# An Antibody Against the Strands of an OsmC Family Protein

Let us begin with an arginine. It sat on a strand of our target, an OsmC family protein from Chlorobiaceae, and offered a binder two things: a charged tip to pair with and a long stem to lie against.

The target had this sequence: MHTSVRFNGKLPLVGQNDKGQKTRFDASMDFSGPARYASPMEVVLESFAACSMMDIIAILKKMRKELINLEADLEAERADGHPKVFTSIHVRYRLKSPDCSLEEFNKAITLSIDKYCSVAAMLRGSGCSITWDSGLGRA

The starting design was this antibody Fv: VH: EVQLVQSGAEVKKPGESLKISCKGSGYTFTNFYIGWVRQMPGKGLEWMGIIDSKDLTTRYSPSFQGQVTISADKSITTAYLQWSSLKASDTAMYYCARSLGGSPFDYWGQGTLVTVSS VL: DIVMTQTPLSSPVTLGQPASISCRSSQSLLNSKGRNVLSWLQQRPGQPPRLLIYDAEYLFSGVPDRFSGSGAGTDFTLKISRVEAEDVGVYYCMQNVQLPWTFGGGTKVEIK

Backbone model:
């Protein structure tokens, strides 16, 4: 796996992988105007959500469930001192499906968070606690 | 596991001060907002205000701005609602409730009955 | 301020029959993320409010699936498919789109 990130004299930073796909990052602290892109720590949170959601989608599709919409909202606590690591993350998952039960949804979330999500494992390995809840909308 | 436990009922006279509490447990307090809701006897629900438990920033309903103070102490995972001078019209049930990012209020305290009478 | 209007004010219902509660807002409850930020709360006699439905349609964990929410924009509905004795109480809608947050006036559900 190869990727690069560059600073060209001003923000944003631009990341690029071997496929030419780009990601842009701003500082959480404003240097000279409103931030236009997520901070690196916000991108870590988004990557965690996306990683877990890819597992959830794959698991529920294997169970032959129709997935109309899946969303996640995250709130995180950071350490008071540097490095300001994530110490706690809470995730609220929302699924819209005509044929998935809340029990089936919760099972998929559990399998992702506890077993399959690599980003979750990395965060827990650093001492971050992860909690979640869920909601089910019918199609 | 998630609990919001409020302080006990209060009987007060007009002009007295009061501070009631709402202690959160079973979750990371600083990940959630705490809101306060009034219910006058036999009436509906009224949103009073909300506090971000992390940075202590508060927002008030215009009806309650300047009438009460909302605060929190994150070291003991507790939010507060405070009056400097109670009125008979403050007689009501007061609820605290938490929210992720401001909405919805998912867990509620048991309520604190405040009675103000001569 | 967004005004929330609930109808009916009182809904006497026979056990096992459906109930339907309406909430209308003076402005759209759709936020910039495309969500209708409306909650339904239940208050049983002598108890605090309890969350049933959030974002108009999402059933909160631990709430029986006989409760459902629907609607968009300014018109929202809470349905109970089969009313049970423990469903007696007052139901409120609440918006969280615009400060100040506001509640509907409540709908009392009772067994006739």
């Amino acid at each position: 796996m190869h990727t690069s990130v560059r600073f060209n004299g001003k923000l944003p930073l631009v990341g690029q992988n071997d496929k030419g796909q780009k990601t842009r990052f701003d500082a959480s602290m404003d240097f000279s105007g409103p931030a236009r892109y997520a901070s690196p720590m916000e991108v870590v949170l988004e990557s965690f959500a996306a990683c877990s959601m890819m597992d959830i989608i794959a698991i529920l599709k294997k169970m032959r469930k129709e997935l109309i919409n899946l969303e996640a909202d995250l709130e995180a606590e950071r350490a008071d001192g540097h490095p300001k690591v994530f110490t706690s993350i809470h995730v609220r998952y929302r699924l819209k499906s005509p044929d998935c039960s809340l029990e089936e949804f919760n099972k998929a979330i559990t399998l992702s968070i506890d077993k399959y999500c690599s980003v979750a494992a990395m965060l827990r390995g650093s001492g971050c606690s992860i909690t979640w809840d869920s909601g089910l909308g019918r199609a | 596991e998630v609990q919001l436990v409020q302080s006990g009922a209060e009987v007060k006279k007009p002009g007295e001060s009061l501070k009631i509490s709402c202690k959160g447990s079973g979750y990371t307090f600083t990940n959630f907002y705490i809101g306060w809701v009034r219910q006058m006897p036999g009436k509906g629900l009224e949103w009073m205000g909300i506090i971000d438990s992390k940075d202590l920033t508060t927002r008030y309903s215009p009806s309650f701005q300047g009438q009460v103070t909302i605060s929190a102490d994150k070291s003991i995972t507790t939010a507060y609602l405070q009056w400097s001078s109670l009125k008979a019209s403050d007689t009501a049930m007061y609820y605290c409730a938490r929210s992720l990012g401001g909405s919805p209020f998912d867990y509620w305290g048991q309520g604190t009955l405040v009675t103000v009478s001569s | 301020d967004i005004v929330m209007t609930q109808t009916p004010l009182s809904s006497p219902v026979t056990l096992g029959q459906p109930a339907s509660i309406s909430c209308r807002s003076s402005q759209s409850l759709l936020n910039s993320k495309g969500r209708n930020v409306l909650s339904w709360l239940q208050q049983r006699p002598g108890q605090p409010p309890r969350l049933l439905i959030y974002d108009a349609e999402y059933l909160f964990s631990g709430v029986p699936d006989r409760f459902s929410g629907s609607g968009a924009g300014t018109d929202f509905t809470l349905k109970i498919s089969r009313v049970e004795a423990e469903d007696v109480g007052v139901y409120y809608c609440m918006q969280n789109v615009q400060l100040p947050w506001t509640f509907g006036g409540g709908t009392k559900v009772e067994i006739k």

Numbering runs sequentially along each chain rather than by an antibody scheme. Every structure and binding effect here came from computation, and none was measured.

Our arginine was the target's Arg92. It formed a salt bridge with heavy-chain Asp106, while heavy-chain Leu100 and light-chain Tyr54 rested against it. On one side, CDR-H1 reached the target's Glu75, Glu77, Ser88 and His90. On the other, CDR-L2 covered the target's Arg94, Lys96 and the strand around Leu136. Each candidate was made from the best design so far, which I will call the baseline, and compared with it.

## The acidic edge

The first candidate combined heavy-chain T30S + light-chain R35Y, and predicted affinity stayed about the same. In CDR-H1, serine kept threonine's hydrogen bond to the target's Glu77, as another small hydroxyl might. In CDR-L1, the arginine's salt bridges to the target's Glu71 and Asp73 disappeared, but so did a positive charge close to its Arg94. The tyrosine hydrogen-bonded to Glu71 and Arg94 and leaned on the latter.

Elsewhere, heavy-chain Lys54 gained a salt bridge to the target's Glu75, and light-chain Ser61 a hydrogen bond to the target's Asn106. Gains and losses seemed to cancel, and the starting design remained the baseline.

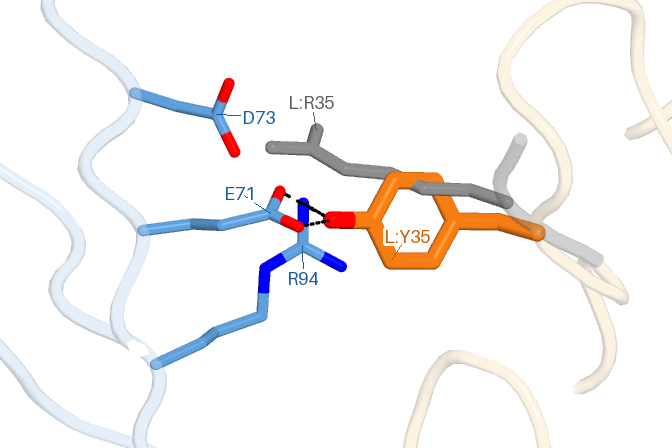
Light-chain R35Y beside the target's Glu71, Asp73 and Arg94, with the old side chain in gray, the new one in orange and target residues in blue. In every panel, a dashed line is a polar contact in that particular model; the text follows the consensus of the predictions, so the two can differ.

## The flanks: around CDR-L2 and CDR-H1

Next came light-chain Y58K + L59N, which was predicted to bind far worse. Tyr58 had lain across the target's Arg94 and Gly135 through Gly137, while light-chain Leu59 shared a backbone hydrogen bond with the target's Leu136. The candidate could not be placed reliably, so its new contacts were unknown. Trading a ring for a positive charge near Arg94 was a plausible problem, though the two swaps were not separated.

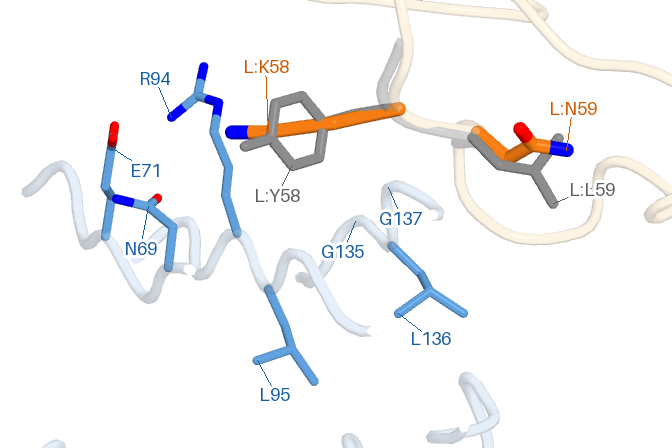
Light-chain Y58K + L59N, laid onto the earlier design's pose, near the target's Arg94, Gly135, Leu136 and Gly137.

With heavy-chain F32H, predicted affinity decreased. The CDR-H1 phenylalanine had rested on the target's His90, whereas the smaller, more polar histidine found no lasting contact. Heavy-chain Thr28 also lost its hydrogen bond to the target's Ser88, and heavy-chain Asn31 its packing against the target's Glu75. The phenyl ring may therefore have helped seat the whole loop.

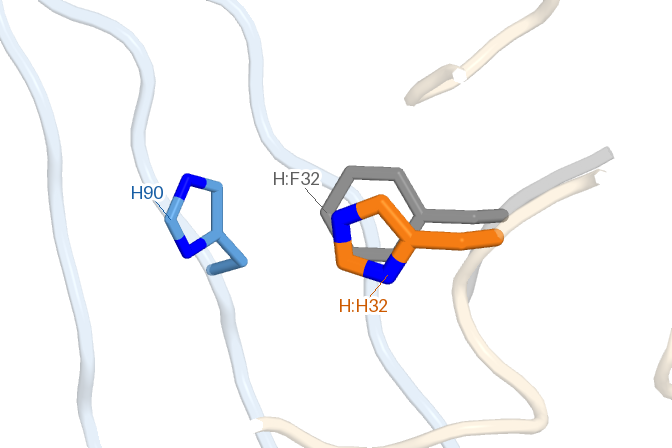
Heavy-chain F32H beside the target's His90.

A framework swap, light-chain Y54D, sharply decreased predicted affinity. The tyrosine had covered the target's Arg92, Arg94 and Gly135, and with aspartate no trustworthy complex emerged. You might expect an acid to suit two arginines, but the result suggested that a broad ring against them mattered more than an opposite charge.

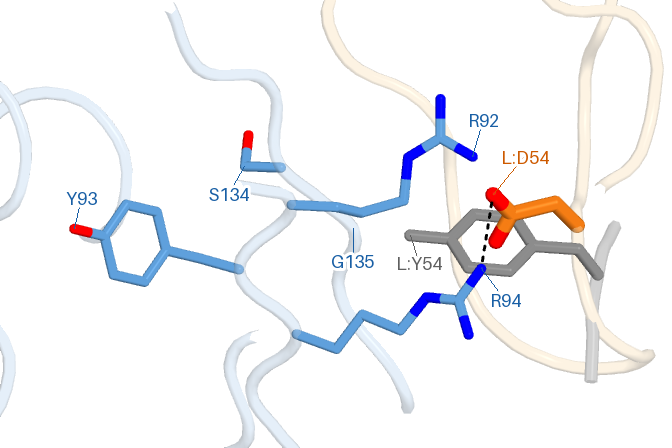
Light-chain Y54D with the target's Arg92, Arg94 and Gly135.

The candidate carrying heavy-chain N31Y + L100K was predicted to bind much worse. Asn31 had touched the target's Glu75 and hydrogen-bonded to its Ser88 and the backbone of its Glu77. Leu100, in CDR-H3, had nestled against the target's Glu75, His90 and Arg92. The new arrangement was too uncertain to read. Tyrosine may have been too bulky, or lysine unwelcome beside Arg92, or both.

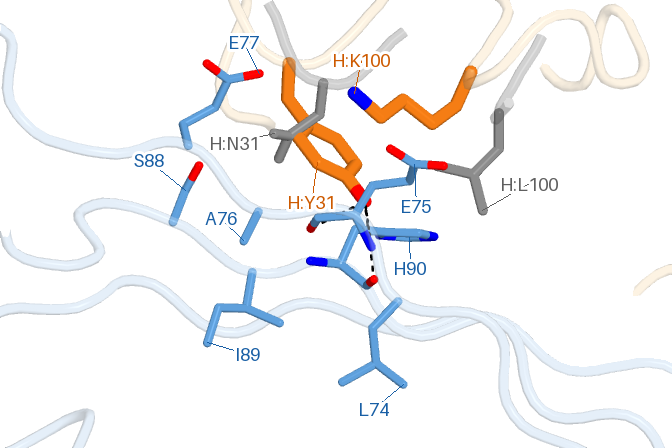
Heavy-chain N31Y + L100K near the target's Glu75, Glu77, Ser88 and His90.

For heavy-chain N31R + P104I, the prediction was worse binding. The new arginine formed a salt bridge with the target's Glu75 and touched its Ala76, but gave up both of asparagine's hydrogen bonds. Heavy-chain Thr28 and Lys54 lost theirs too, although heavy-chain Arg98 no longer sat near the like charge of the target's Arg92. In CDR-H3, isoleucine only grazed the target, as proline had. One new charge pair apparently did not repay the lost bonds.

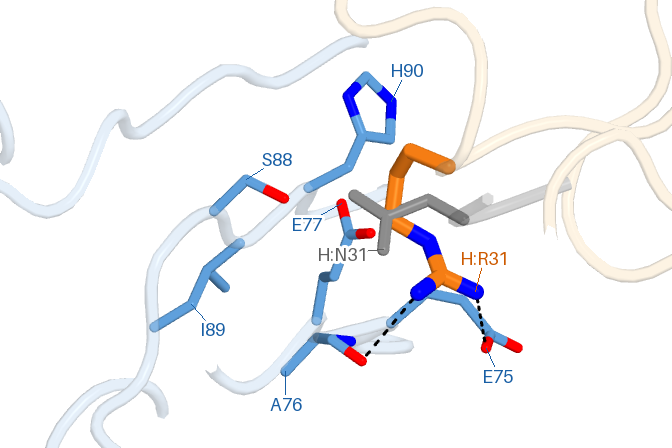
Heavy-chain N31R beside the target's Glu75, Ala76, Glu77 and Ser88.

Predicted affinity decreased steeply with heavy-chain T30R + light-chain Y58E. These swaps removed the hydroxyl that bonded to the target's Glu77 and the ring that covered its Arg94, and no dependable pose resulted. Each new charge looked complementary on paper. I suspect the missing ring, but either swap could have been responsible.

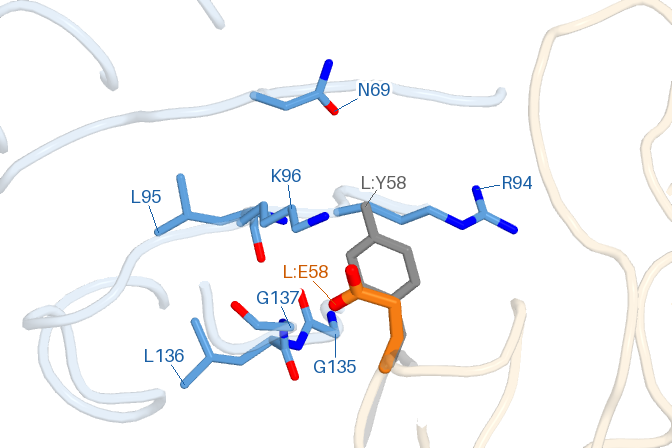
Light-chain Y58E, laid onto the earlier design's pose, near the target's Arg94, Lys96 and Leu136.

Heavy-chain P104A + light-chain Y58F was predicted to bind better. Proline had only brushed the target's Arg92, and alanine made no stable contact. Phenylalanine kept tyrosine's contacts with the target's Arg94, Leu136 and Gly137, left Gly135, and added Leu95 and Lys96. Light-chain Glu57 also settled against that lysine. A ring without the hydroxyl may have fitted this patch more comfortably, though alanine could have helped by altering CDR-H3. Both swaps entered the baseline.

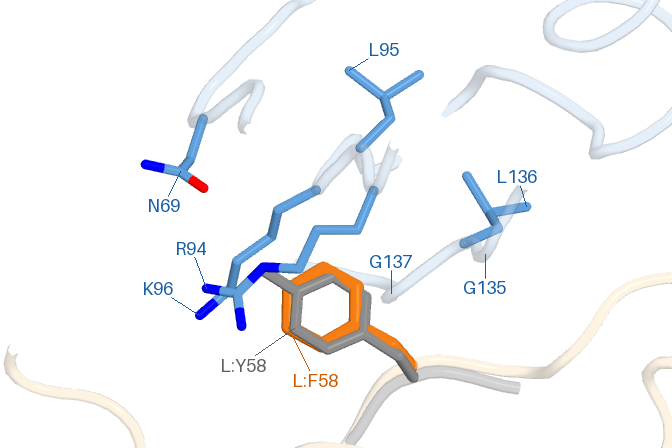
Light-chain Y58F with the target's Arg94, Leu95, Lys96, Leu136 and Gly137.

On that background, heavy-chain N31L increased predicted affinity. Asparagine had touched the target's Glu75 and hydrogen-bonded to its Ser88. Leucine instead spread across two target strands, from Glu75 to Glu77 and from Ser88 to His90. This wider packing seemed to outweigh the loss of that bond and of another between heavy-chain Lys54 and the target's Ala76 backbone. Even polar residues offer carbon surface for a leucine to cover. The swap was carried forward.

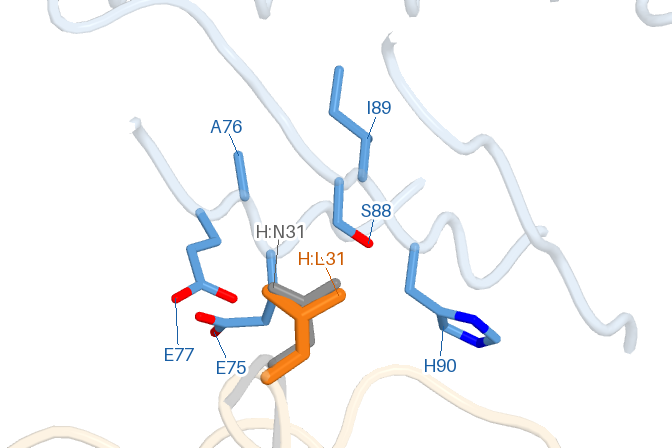
Heavy-chain N31L beside the target's Glu75 to Glu77 and Ser88 to His90.

Then came heavy-chain T30Y + L31H, predicted to bind worse than this new baseline. Histidine touched the same target residues as leucine and added a hydrogen bond to Ser88. However, tyrosine merely rested on the target's Glu77 where threonine had hydrogen-bonded, and heavy-chain Thr28 lost its hold on the target's Ser88. Those losses may explain the result, without telling us which swap was at fault. Neither was kept.

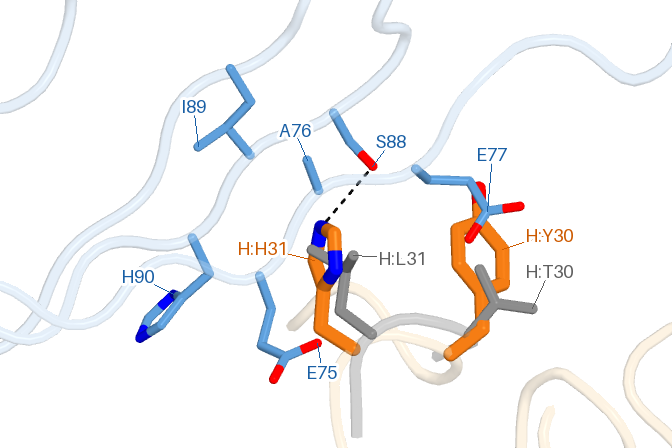
Heavy-chain T30Y + L31H near the target's Glu75, Glu77, Ser88 and His90.

## The two arginines: CDR-H3 and CDR-L2

Heavy-chain L100D brought a large decrease in predicted affinity. Aspartate did form a salt bridge with the target's Arg92, but leucine's packing against Glu75, His90 and Arg92 was gone. Heavy-chain Ser103 also switched its hydrogen bond from the target's Arg92 to its Arg94. Covering this patch appeared more valuable than pairing its charge, perhaps because a carboxylate is costly to take out of water.

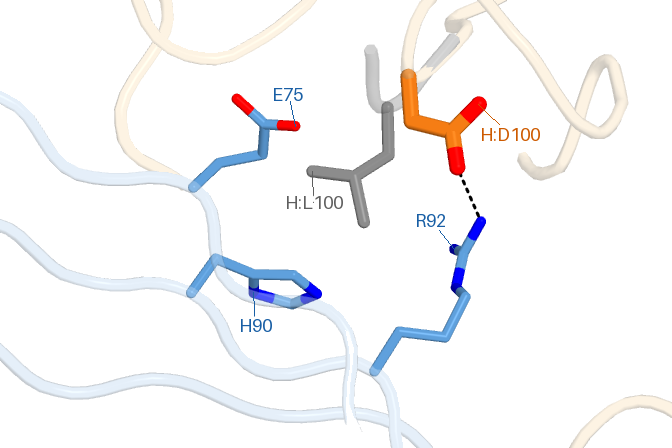
Heavy-chain L100D with the target's Glu75, His90 and Arg92.

With heavy-chain G101N + light-chain E57Q, predicted affinity was essentially unchanged. Glycine had scarcely reached the target's Glu75, whereas asparagine lay against it and made a hydrogen bond. Glutamine, meanwhile, lost glutamate's salt bridge and packing with the target's Lys96, keeping only glancing contacts. A gain on one chain may have offset a loss on the other, and the baseline stood.

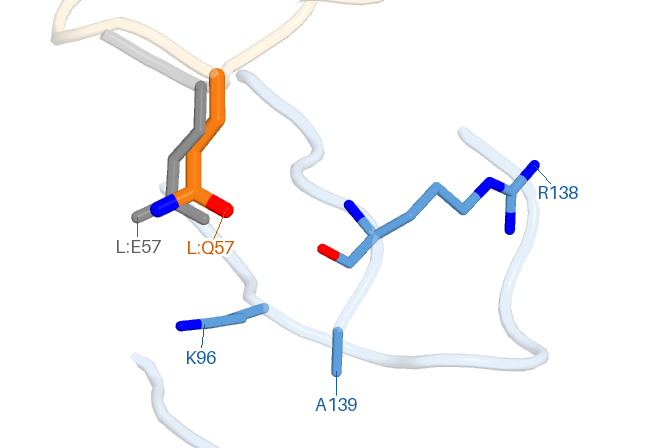
Light-chain E57Q near the target's Lys96 and Arg138.

The pairing of heavy-chain G101P + light-chain D55I was predicted to bind far worse. Light-chain Asp55 had formed a salt bridge with the target's Arg94, which isoleucine could not replace. The glycine had made little contact, but a rigid proline might have distorted CDR-H3. Without a credible model of the complex, both explanations remained guesses.

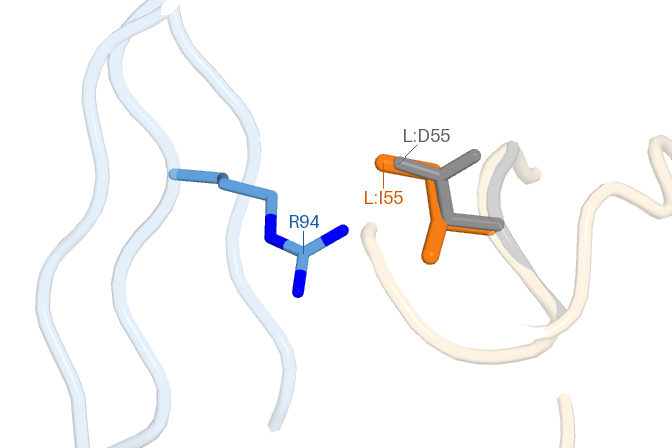
Light-chain D55I, laid onto the earlier design's pose, beside the target's Arg94.

For heavy-chain L100F + light-chain F60R, predicted affinity increased. The new phenylalanine kept leucine's contacts with the target's Glu75, His90 and Arg92 and extended to Asp73 and Leu74. In CDR-L2, the old phenylalanine had rested on the target's Asp133, while arginine only skimmed its Leu102 and Ser134. Light-chain Ser61 gained a hydrogen bond to the target's Asn106, and heavy-chain Arg98 was no longer close to the target's Arg92. The broader CDR-H3 packing was an attractive explanation, but neither swap was tried alone. Both were kept.

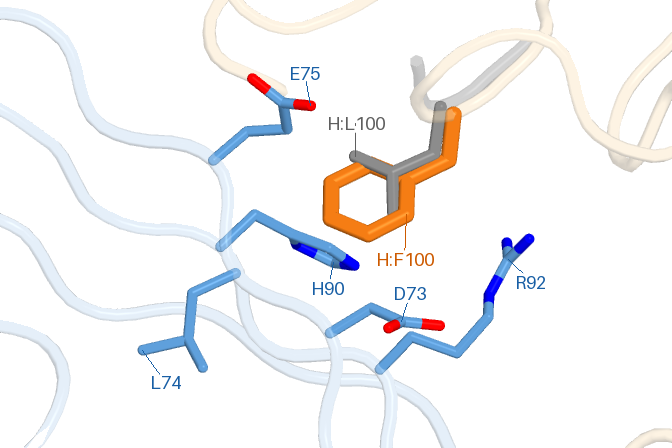
Heavy-chain L100F with the target's Asp73, Leu74, Glu75, His90 and Arg92.

## The whole interface

That candidate was the best overall, carrying heavy-chain N31L + L100F + P104A and light-chain Y58F + F60R. It was predicted to bind far better than the starting design, and its interface was modelled with confidence.

Its sequence was: VH: EVQLVQSGAEVKKPGESLKISCKGSGYTFTLFYIGWVRQMPGKGLEWMGIIDSKDLTTRYSPSFQGQVTISADKSITTAYLQWSSLKASDTAMYYCARSFGGSAFDYWGQGTLVTVSS VL: DIVMTQTPLSSPVTLGQPASISCRSSQSLLNSKGRNVLSWLQQRPGQPPRLLIYDAEFLRSGVPDRFSGSGAGTDFTLKISRVEAEDVGVYYCMQNVQLPWTFGGGTKVEIK

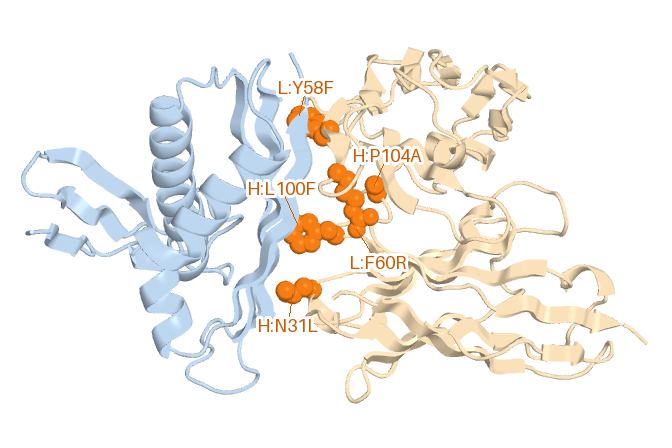
The whole final complex, with the target in pale blue, the binder in pale orange and side chains that differ from the start as orange spheres.

So what did this target want? Despite its many charges, the predictions favored nonpolar and aromatic side chains across its strands. On the heavy chain, that meant leucine at 31 spanning two strands, phenylalanine at 32 against the target's His90, and leucine or phenylalanine at 100 beside its Arg92. On the light chain, it meant tyrosine at 54 and an aromatic ring at 58.

Around that packing, the favored designs kept their polar partners. Heavy-chain Thr28 and Thr30 hydrogen-bonded to the target's Ser88 and Glu77, and light-chain Arg35 paired with the target's Glu71 and Asp73. Heavy-chain Asp106 and light-chain Asp55, Glu57 and Asp65 met the target's Arg92, Arg94, Lys96 and Arg138, respectively. In the best design, the backbones of light-chain Leu59 and Ser61 also bonded to those of the target's Leu136 and Ser134.

The thing to avoid was trading packing for charge. Every candidate that put a charged side chain at heavy-chain 100 or light-chain 54 or 58 was predicted to bind far worse, even with an opposite charge waiting nearby.